# A nanobody against a RelE/ParE family toxin

The surface this nanobody covers is an exposed strand and an adjoining helical face, rich in aromatic and charged side chains, on a type II toxin-antitoxin system RelE/ParE family toxin from Actinomycetes. Nothing here is measured in a lab: the structures are computed, and every outcome is judged from the predicted interface.

Target sequence: MADVRFDSEPYVVYTELEKRVSSDLLAGIDDALDLLEEDPGDARVRRRSFRDGLWGIPVRDRIDDWLIVWEFHDTMPDAVVIRYLGTDPFA

Starting nanobody: QVQLQESGGGLVQPGGSLRLSCAASGLTGSIQVASWYRQAPGKERELVATTHAEDNSTQYADSVKGRFTISRDNAKNTVSLQMNSLKPEDTAVYYCNLQVYEDGLDVRYWGQGTQVTVSS

Here is the predicted structure of the unmutated complex.
């Protein structure tokens, strides 16, 4: 089990999605975050690599693909940090 | 250690009311968002109601607008969901979700859920 935390910019995106309510995208993001919390070593939360220790989780949406980018926290041993949440700039 | 405890669920007839409560203990940060989610058997978890401290805004799923009201008491670290005019389709396990700013980052906490069953 990992403690999933958000940097400020991705957190703003996450809260804006919550304000839309009834979003399949939010459900997909929450599923991905649940997997990350359960096991950061799971291949499904390490589907992309950007640099050593910086991982990506693609999330499909009807119009645009989205991407979650995360890494281990540098000082909290059980924590991971969401560094990016948004449309996938590589799609 | 942060713990969320839901209460107030149960069996109720269609058209009835229930009030759910979520009590938080062990909080060391400030609550940014408080929400209620629900999950029916075989369905995905869905956001039902959310309240945001930054602008005091609230939002509801279309299926519950006008029937459900979310409220929070910051002094007691509690979040409530008043559910009126309940329908069989509201049957689900209801989960409290709190998002807390701690140590420079935002983190989500979940309760274990309380069952709501609407049946005649």

Numbering runs sequentially along each chain and follows no antibody scheme. At the start, the binder's CDR3 lies along the target's Arg5 and Phe6 and reaches toward its Tyr11, Tyr14, Asp30 and Asp34. CDR2 and the framework cover the target's Glu18, Lys19 and Val21. Each trial mutates the template, meaning the best design so far, and is compared with it.

## The loops across the strand and helices

Trial 1 is S57P+E102A. The binder's Ser57, in CDR2, only grazes the target's Lys19, while Glu102, in CDR3, makes a salt bridge and a backbone hydrogen bond with the target's Arg5. The pair likely makes the binder much looser than the template. No reliable pose emerges. Alanine cannot keep the salt bridge and proline may distort CDR2, but the two effects cannot be separated.

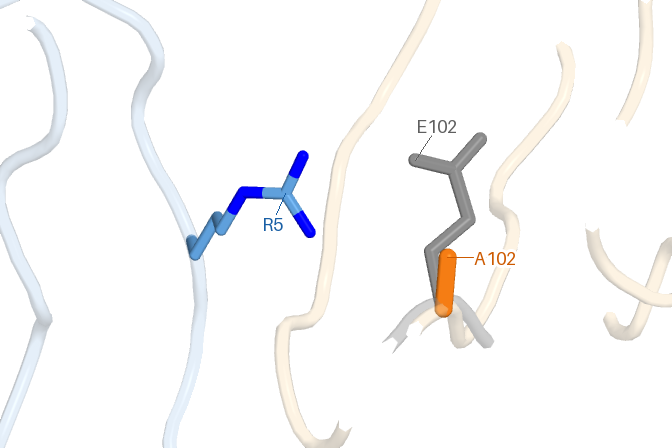
E102A near the target's Arg5, with the variant laid onto the earlier design's pose, the old side chain in gray, the new one in orange and target residues in blue. Only one of the repeated predictions is pictured each time, with dashes for its possible hydrogen bonds; the description keeps to bonds found in a majority of the models.

Trial 2 is E54Q+D103F. The binder's Glu54, in CDR2, has no lasting contact, and Asp103, in CDR3, rests against the target's Met76. The variant shows sharply reduced binding in the prediction, and its placement is uncertain. Both mutations remove a negative charge and one adds a bulky ring, so either could be responsible.

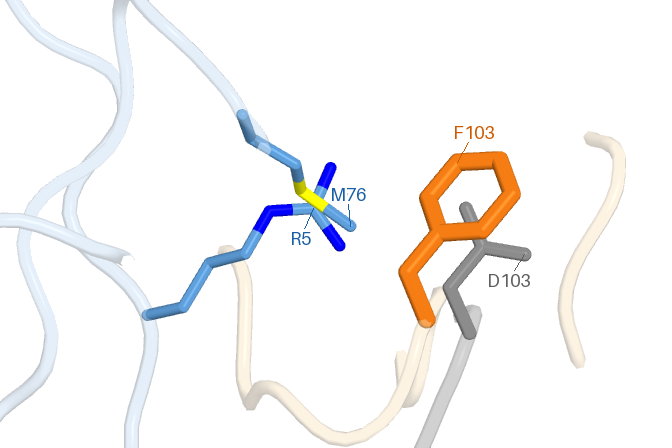
D103F near the target's Arg5 and Met76, with the variant laid onto the earlier design's pose.

Trial 3 is R108F. The binder's Arg108, in CDR3, lies against the target's Phe6, Tyr14 and Leu33, hydrogen-bonds to Tyr14 and forms salt bridges with Asp30 and Asp34. My read is a large predicted loss in affinity. The variant finds no convincing pose. Phenylalanine could supply nonpolar surface, but this site probably also needs arginine's charged, hydrogen-bonding tip.

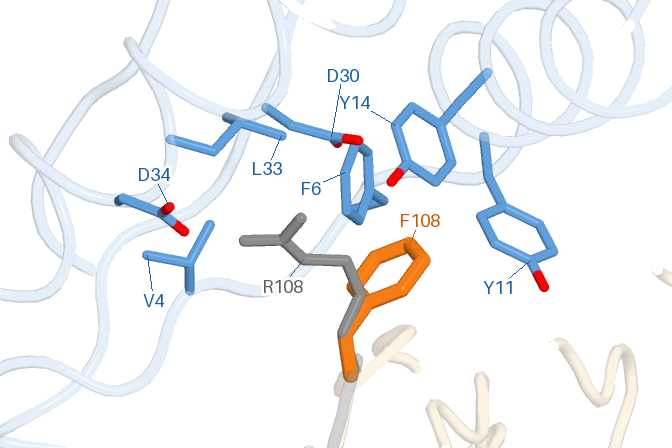
R108F among target residues including Phe6, Tyr14, Asp30 and Asp34, with the variant laid onto the earlier design's pose.

Trial 4 is V33I+L105M. The binder's Val33, in CDR1, brushes the target's Tyr11, Thr15 and Glu18, and Leu105, in CDR3, nestles against its Arg5, Phe6 and Val81. The bottom line is far poorer predicted binding, with no dependable pose. Both swaps keep the residue hydrophobic, which suggests that shape matters at one or both sites.

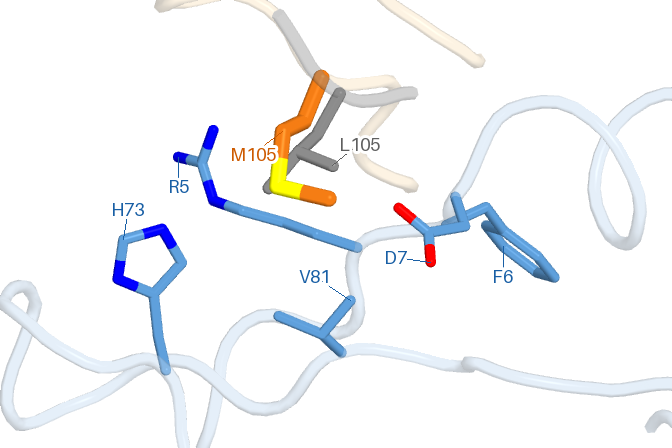
L105M beside target residues including Arg5, Phe6 and Val81.

## CDR3 along the strand

Trial 5 is D106N. The binder's Asp106 pairs its backbone with that of the target's Phe6 and leans on Tyr11. With this mutation, predicted binding is up against the template. Asn106 keeps both contacts, and the binder's framework Arg45 gains a hydrogen bond to the backbone of the target's Asp30. The aspartate had no salt bridge, so a neutral side chain may be easier to bury against this largely acidic target. D106N enters the template.

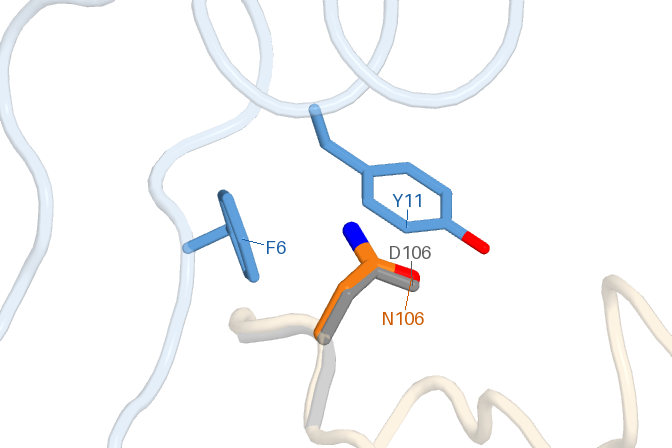
D106N beside the target's Phe6 and Tyr11.

Trial 6 is D103I, at the binder residue that touches the target's Met76. It likely makes the binder looser than the template. Ile103 holds no steady contact, so the added hydrophobic surface goes unused. Together with trial 2, this suggests that the position suits a small polar residue, perhaps for the sake of the loop's shape.

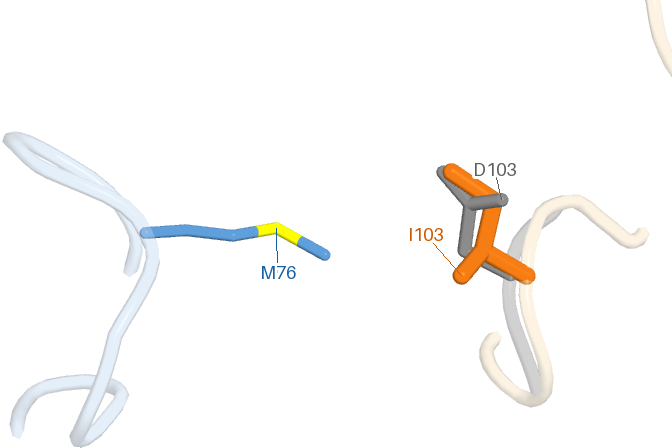
D103I near the target's Met76.

Trial 7 is V107M. The binder's Val107 sits against the target's Arg5, next to the backbone pairing. The variant shows reduced binding in the prediction. Met107 keeps the Arg5 contact and also reaches the target's Asp3, to no benefit. Valine's branched side chain favors an extended backbone and may brace this stretch better than flexible methionine.

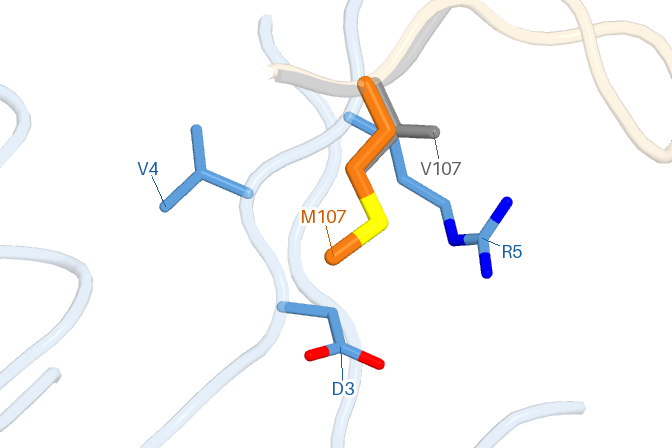
V107M beside the target's Asp3, Val4 and Arg5.

Trial 8 is S57Q+N106F. The binder's Ser57 skims the target's Lys19, and Asn106 meets its Phe6 backbone and Tyr11. I read this as a probable loss in predicted affinity. Phe106 keeps those contacts and adds the target's Ser8, while Gln57 settles on nothing. Elsewhere, the binder's His52 leaves Thr15, its Asp55 loses the salt bridge to Lys19, and its Arg108 loses the one to Asp34. The CDR2 losses hint at Gln57, although this pair alone cannot establish that.

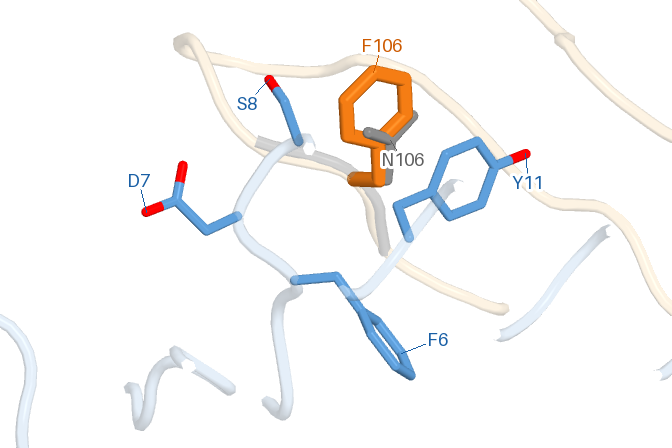
N106F beside the target's Phe6, Asp7, Ser8 and Tyr11.

## The charged helical face

Trial 9 is S57R, at the same light contact with the target's Lys19. It comes down to much poorer predicted binding, and no trustworthy pose is found. A positive charge beside Lys19 could be repelled. Since neutral replacements also appear in losing variants, the position may simply prefer a small serine.

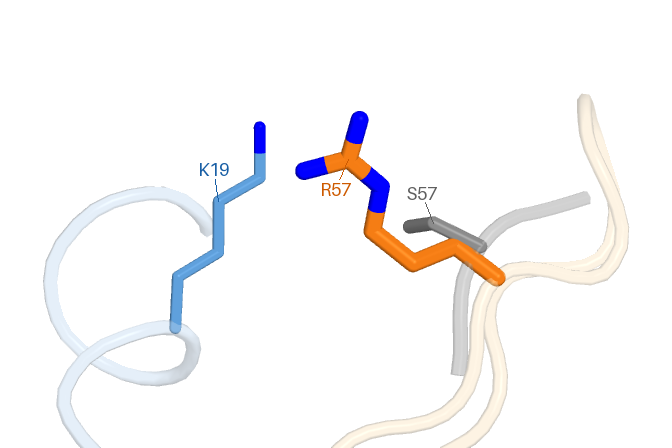
S57R near the target's Lys19.

Trial 10 is S57Y+N97R. The binder's Ser57 is at the fringe of the target's Lys19, and Asn97, at the base of CDR3, scarcely reaches its Glu18. Predicted binding is far down against the template.

Tyr57 lies on Lys19 and hydrogen-bonds to its backbone. Arg97 packs against and hydrogen-bonds to the target's Tyr14 and bridges to Glu18 and Asp30, while the binder's Ser35 gains a hydrogen bond to Glu18. However, the binder's Gln32, Arg45 and Leu47 lose their respective contacts with Tyr11, the Asp30 backbone and Leu26. The new bonds look attractive, but the larger side chains may disturb the surrounding fit.

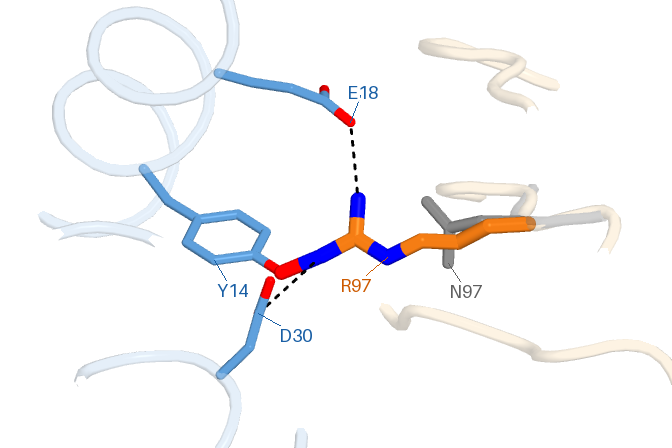
N97R among the target's Tyr14, Glu18 and Asp30.

Trial 11 is R108N, replacing the binder arginine that spans the target's Phe6, Tyr14, Leu33, Asp30 and Asp34. This likely leaves a far looser binder than the template, and the complex has no well-defined pose. Asparagine is polar but short and uncharged. Set beside R108F, it suggests that the site needs length and positive charge together.

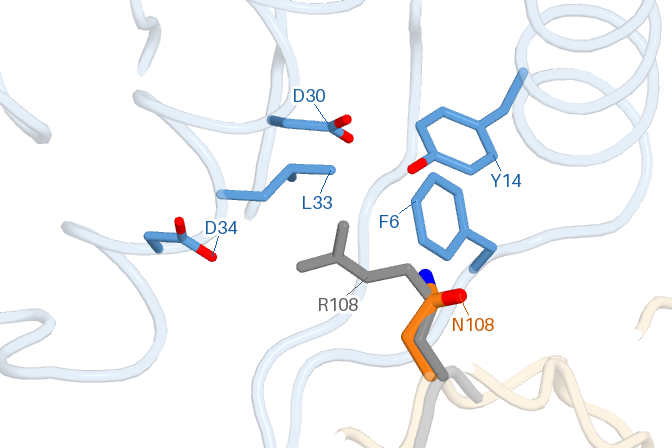
R108N among the target's Phe6, Tyr14, Asp30, Leu33 and Asp34.

## The strand edge and its flanks

Trial 12 is Q99E+N106D. The binder's Gln99, in CDR3, hydrogen-bonds to the target's Tyr11 and Glu18 and lies against Tyr11 and Tyr14. Asn106 contacts the Phe6 backbone and Tyr11. The variant shows greatly reduced binding in the prediction.

The binder adopts a different pose, with Glu99 meeting the target's Arg5 and His73. Asp106 keeps the backbone pairing and bridges to Arg5, but sits near the like charge of the target's Asp3. Because the starting design holds its pose with Asp106, the likelier cause is Glu99, which would otherwise face the negative Glu18.

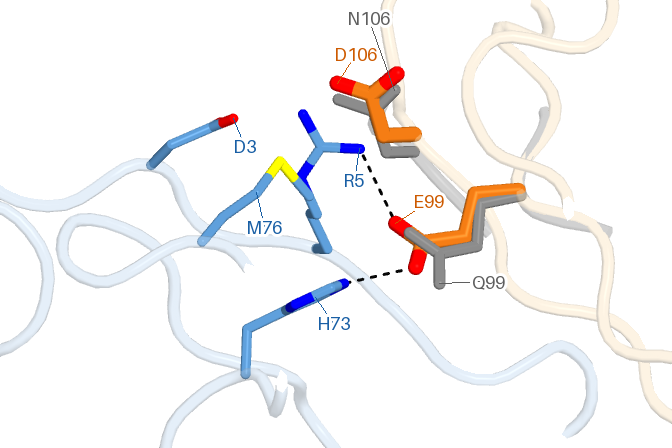
Q99E+N106D near the target's Asp3, Arg5, His73 and Met76, with the old binder laid onto the new pose.

Trial 13 is V107D, at the binder valine that rests on the target's Arg5. My reading is a steep drop in predicted affinity. Asp107 stays against Arg5 and even forms a salt bridge with it, so the contacts do not explain the result. As with methionine, the cost may be the loss of valine's support for an extended backbone.

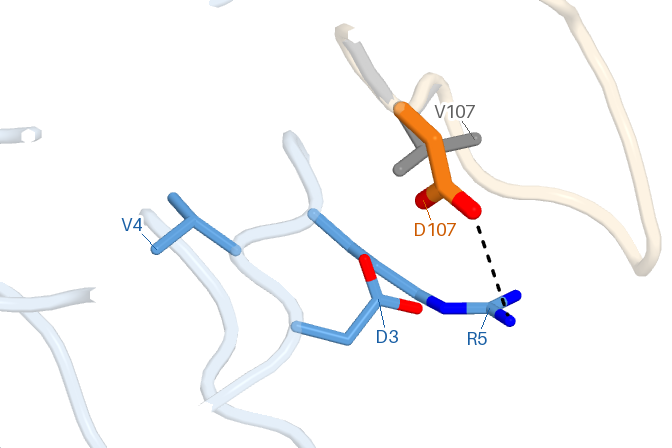
V107D beside the target's Asp3, Val4 and Arg5.

Trial 14 is D55Y+N106W. The binder's Asp55, in CDR2, forms a salt bridge with the target's Lys19, and Asn106 lies by Phe6 and Tyr11. The upshot is poorer predicted binding.

Tyr55 finds no stable partner. Trp106 keeps the old contacts and both touches and hydrogen-bonds to the target's Ser8. The pose shifts: the binder's Arg108 picks up Tyr11 and Glu18, while its Gln32, Tyr37 and Arg45 lose their respective contacts with Tyr11, Glu18 and the Asp30 backbone. The missing salt bridge, the larger ring or both may be responsible.

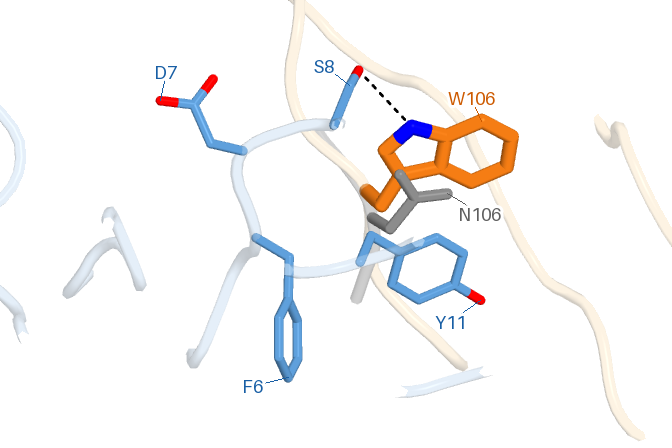
N106W beside the target's Phe6, Asp7, Ser8 and Tyr11.

Trial 15 is L105V. In this template, the binder's Leu105 fits against the target's Arg5 and Val81. Predicted binding falls far below the template's, and the pose is unresolved. Valine is probably too short to fill the space. With methionine also in a losing variant, leucine's particular reach and shape appear to matter.

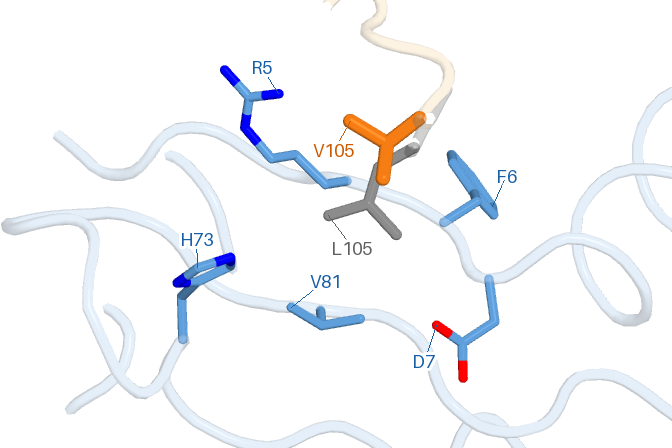
L105V beside target residues including Arg5, Phe6 and Val81.

## The patch by Ser8 and Tyr11

Trial 16 is A53L+N106F. The binder's Ala53, in CDR2, makes no regular contact, and Asn106 meets the target's Phe6 backbone and Tyr11. The pair likely makes the binder tighter than the template.

Leu53 also stays clear of the target, while Phe106 keeps the backbone pairing and covers both Ser8 and Tyr11. The binder gives up the Tyr37 bond to Glu18, the Arg45 bond to the Asp30 backbone and the Arg108 bridge to Asp34. Aromatic packing may outweigh these losses, although Leu53 could contribute indirectly. Both mutations enter the template.

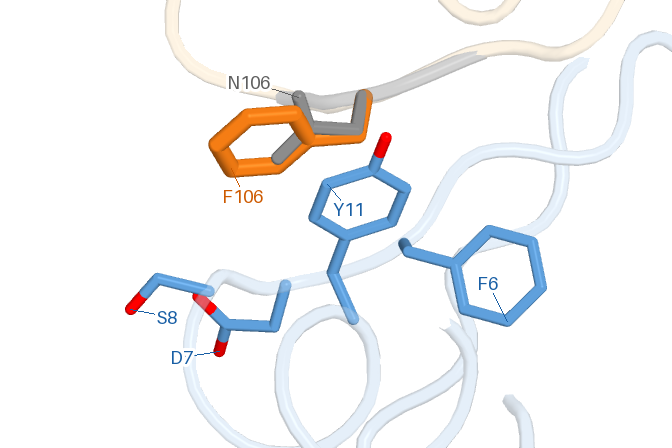
N106F beside the target's Phe6, Asp7, Ser8 and Tyr11.

Trial 17 is F106N, which keeps Leu53 and replaces the binder ring lying on the target's Ser8 and Tyr11. The variant shows reduced binding in the prediction. Asn106 retains the backbone pairing and Tyr11 but loses Ser8. The binder's Arg108 regains its Asp34 bridge and its Glu102 packs against Arg5, yet these do not compensate. This isolates a benefit from Phe106 when Leu53 is present, and strengthens the suspicion of Gln57 in trial 8.

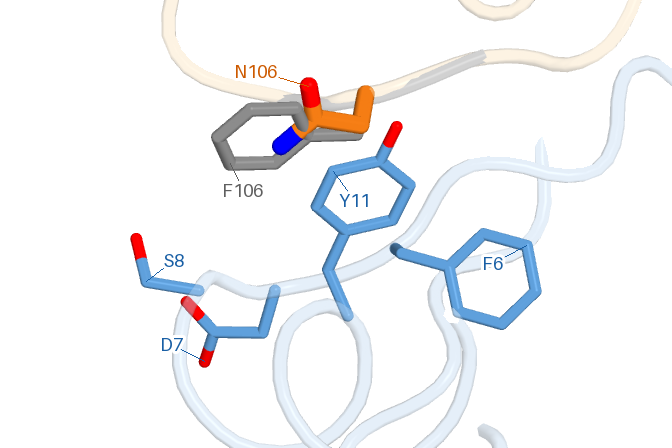
F106N beside the target's Phe6, Asp7, Ser8 and Tyr11.

Trial 18 is F106H+R108I. The binder's Phe106 pairs with the target's Phe6 and covers Ser8 and Tyr11. Arg108 lies on Phe6, Tyr14 and Leu33, with polar bonds to Tyr14 and Asp30. I read this as a heavy loss in predicted affinity.

His106 loses Ser8, and Ile108 keeps only the packing against Phe6 and Tyr14. New contacts from the binder's Tyr37 to Glu18 and Leu26, and from its Glu44 to Ala27, do not make up the difference. The other substitutions at 108 point to the missing arginine, though histidine may share the cost.

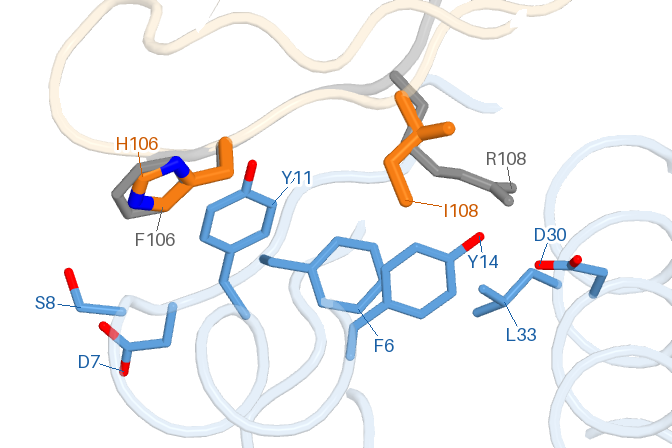
F106H+R108I among target residues including Phe6, Ser8, Tyr11, Tyr14 and Asp30.

## What this target wants

The best design comes from trial 16 and differs from the start by A53L+D106F. It is predicted to bind far better than the start, with a confidently modelled interface.

Final nanobody: QVQLQESGGGLVQPGGSLRLSCAASGLTGSIQVASWYRQAPGKERELVATTHLEDNSTQYADSVKGRFTISRDNAKNTVSLQMNSLKPEDTAVYYCNLQVYEDGLFVRYWGQGTQVTVSS

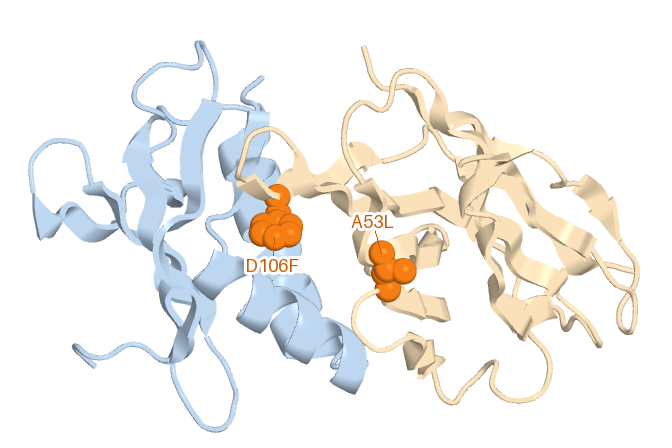
The whole final complex, with the target in pale blue, the binder in pale orange and the side chains that differ from the start as orange spheres.

The predictions favor a binder anchored by CDR3 positions 105 to 108. They favor leucine at 105 against the target's Arg5 and Val81, and compact, branched valine at 107. At 106 they favor a neutral residue that keeps the backbone pairing with Phe6, with phenylalanine over Ser8 and Tyr11 the best choice seen. At 108 they favor arginine, which combines packing on Phe6, Tyr14 and Leu33 with bonds to Tyr14 and Asp30. Its bridge to Asp34 appears dispensable.

Around that core, the predictions favor keeping the binder's Ser57 and Asp103 small and polar. Evidence from paired mutations also supports neutral Gln99 facing the target's Glu18, Glu102 facing Arg5 and Asp55 facing Lys19. Leu53 is carried along without a demonstrated role, and the contacts made by the binder's Arg45, Leu47, His52 and Gln59 are not tested by mutation.

The predictions argue against replacing Arg108, reshaping Leu105 or Val107, enlarging position 57, or placing an acid opposite the target's Glu18. They also caution against choosing a mutation for an extra salt bridge alone, since several variants gain one and are still predicted to bind worse.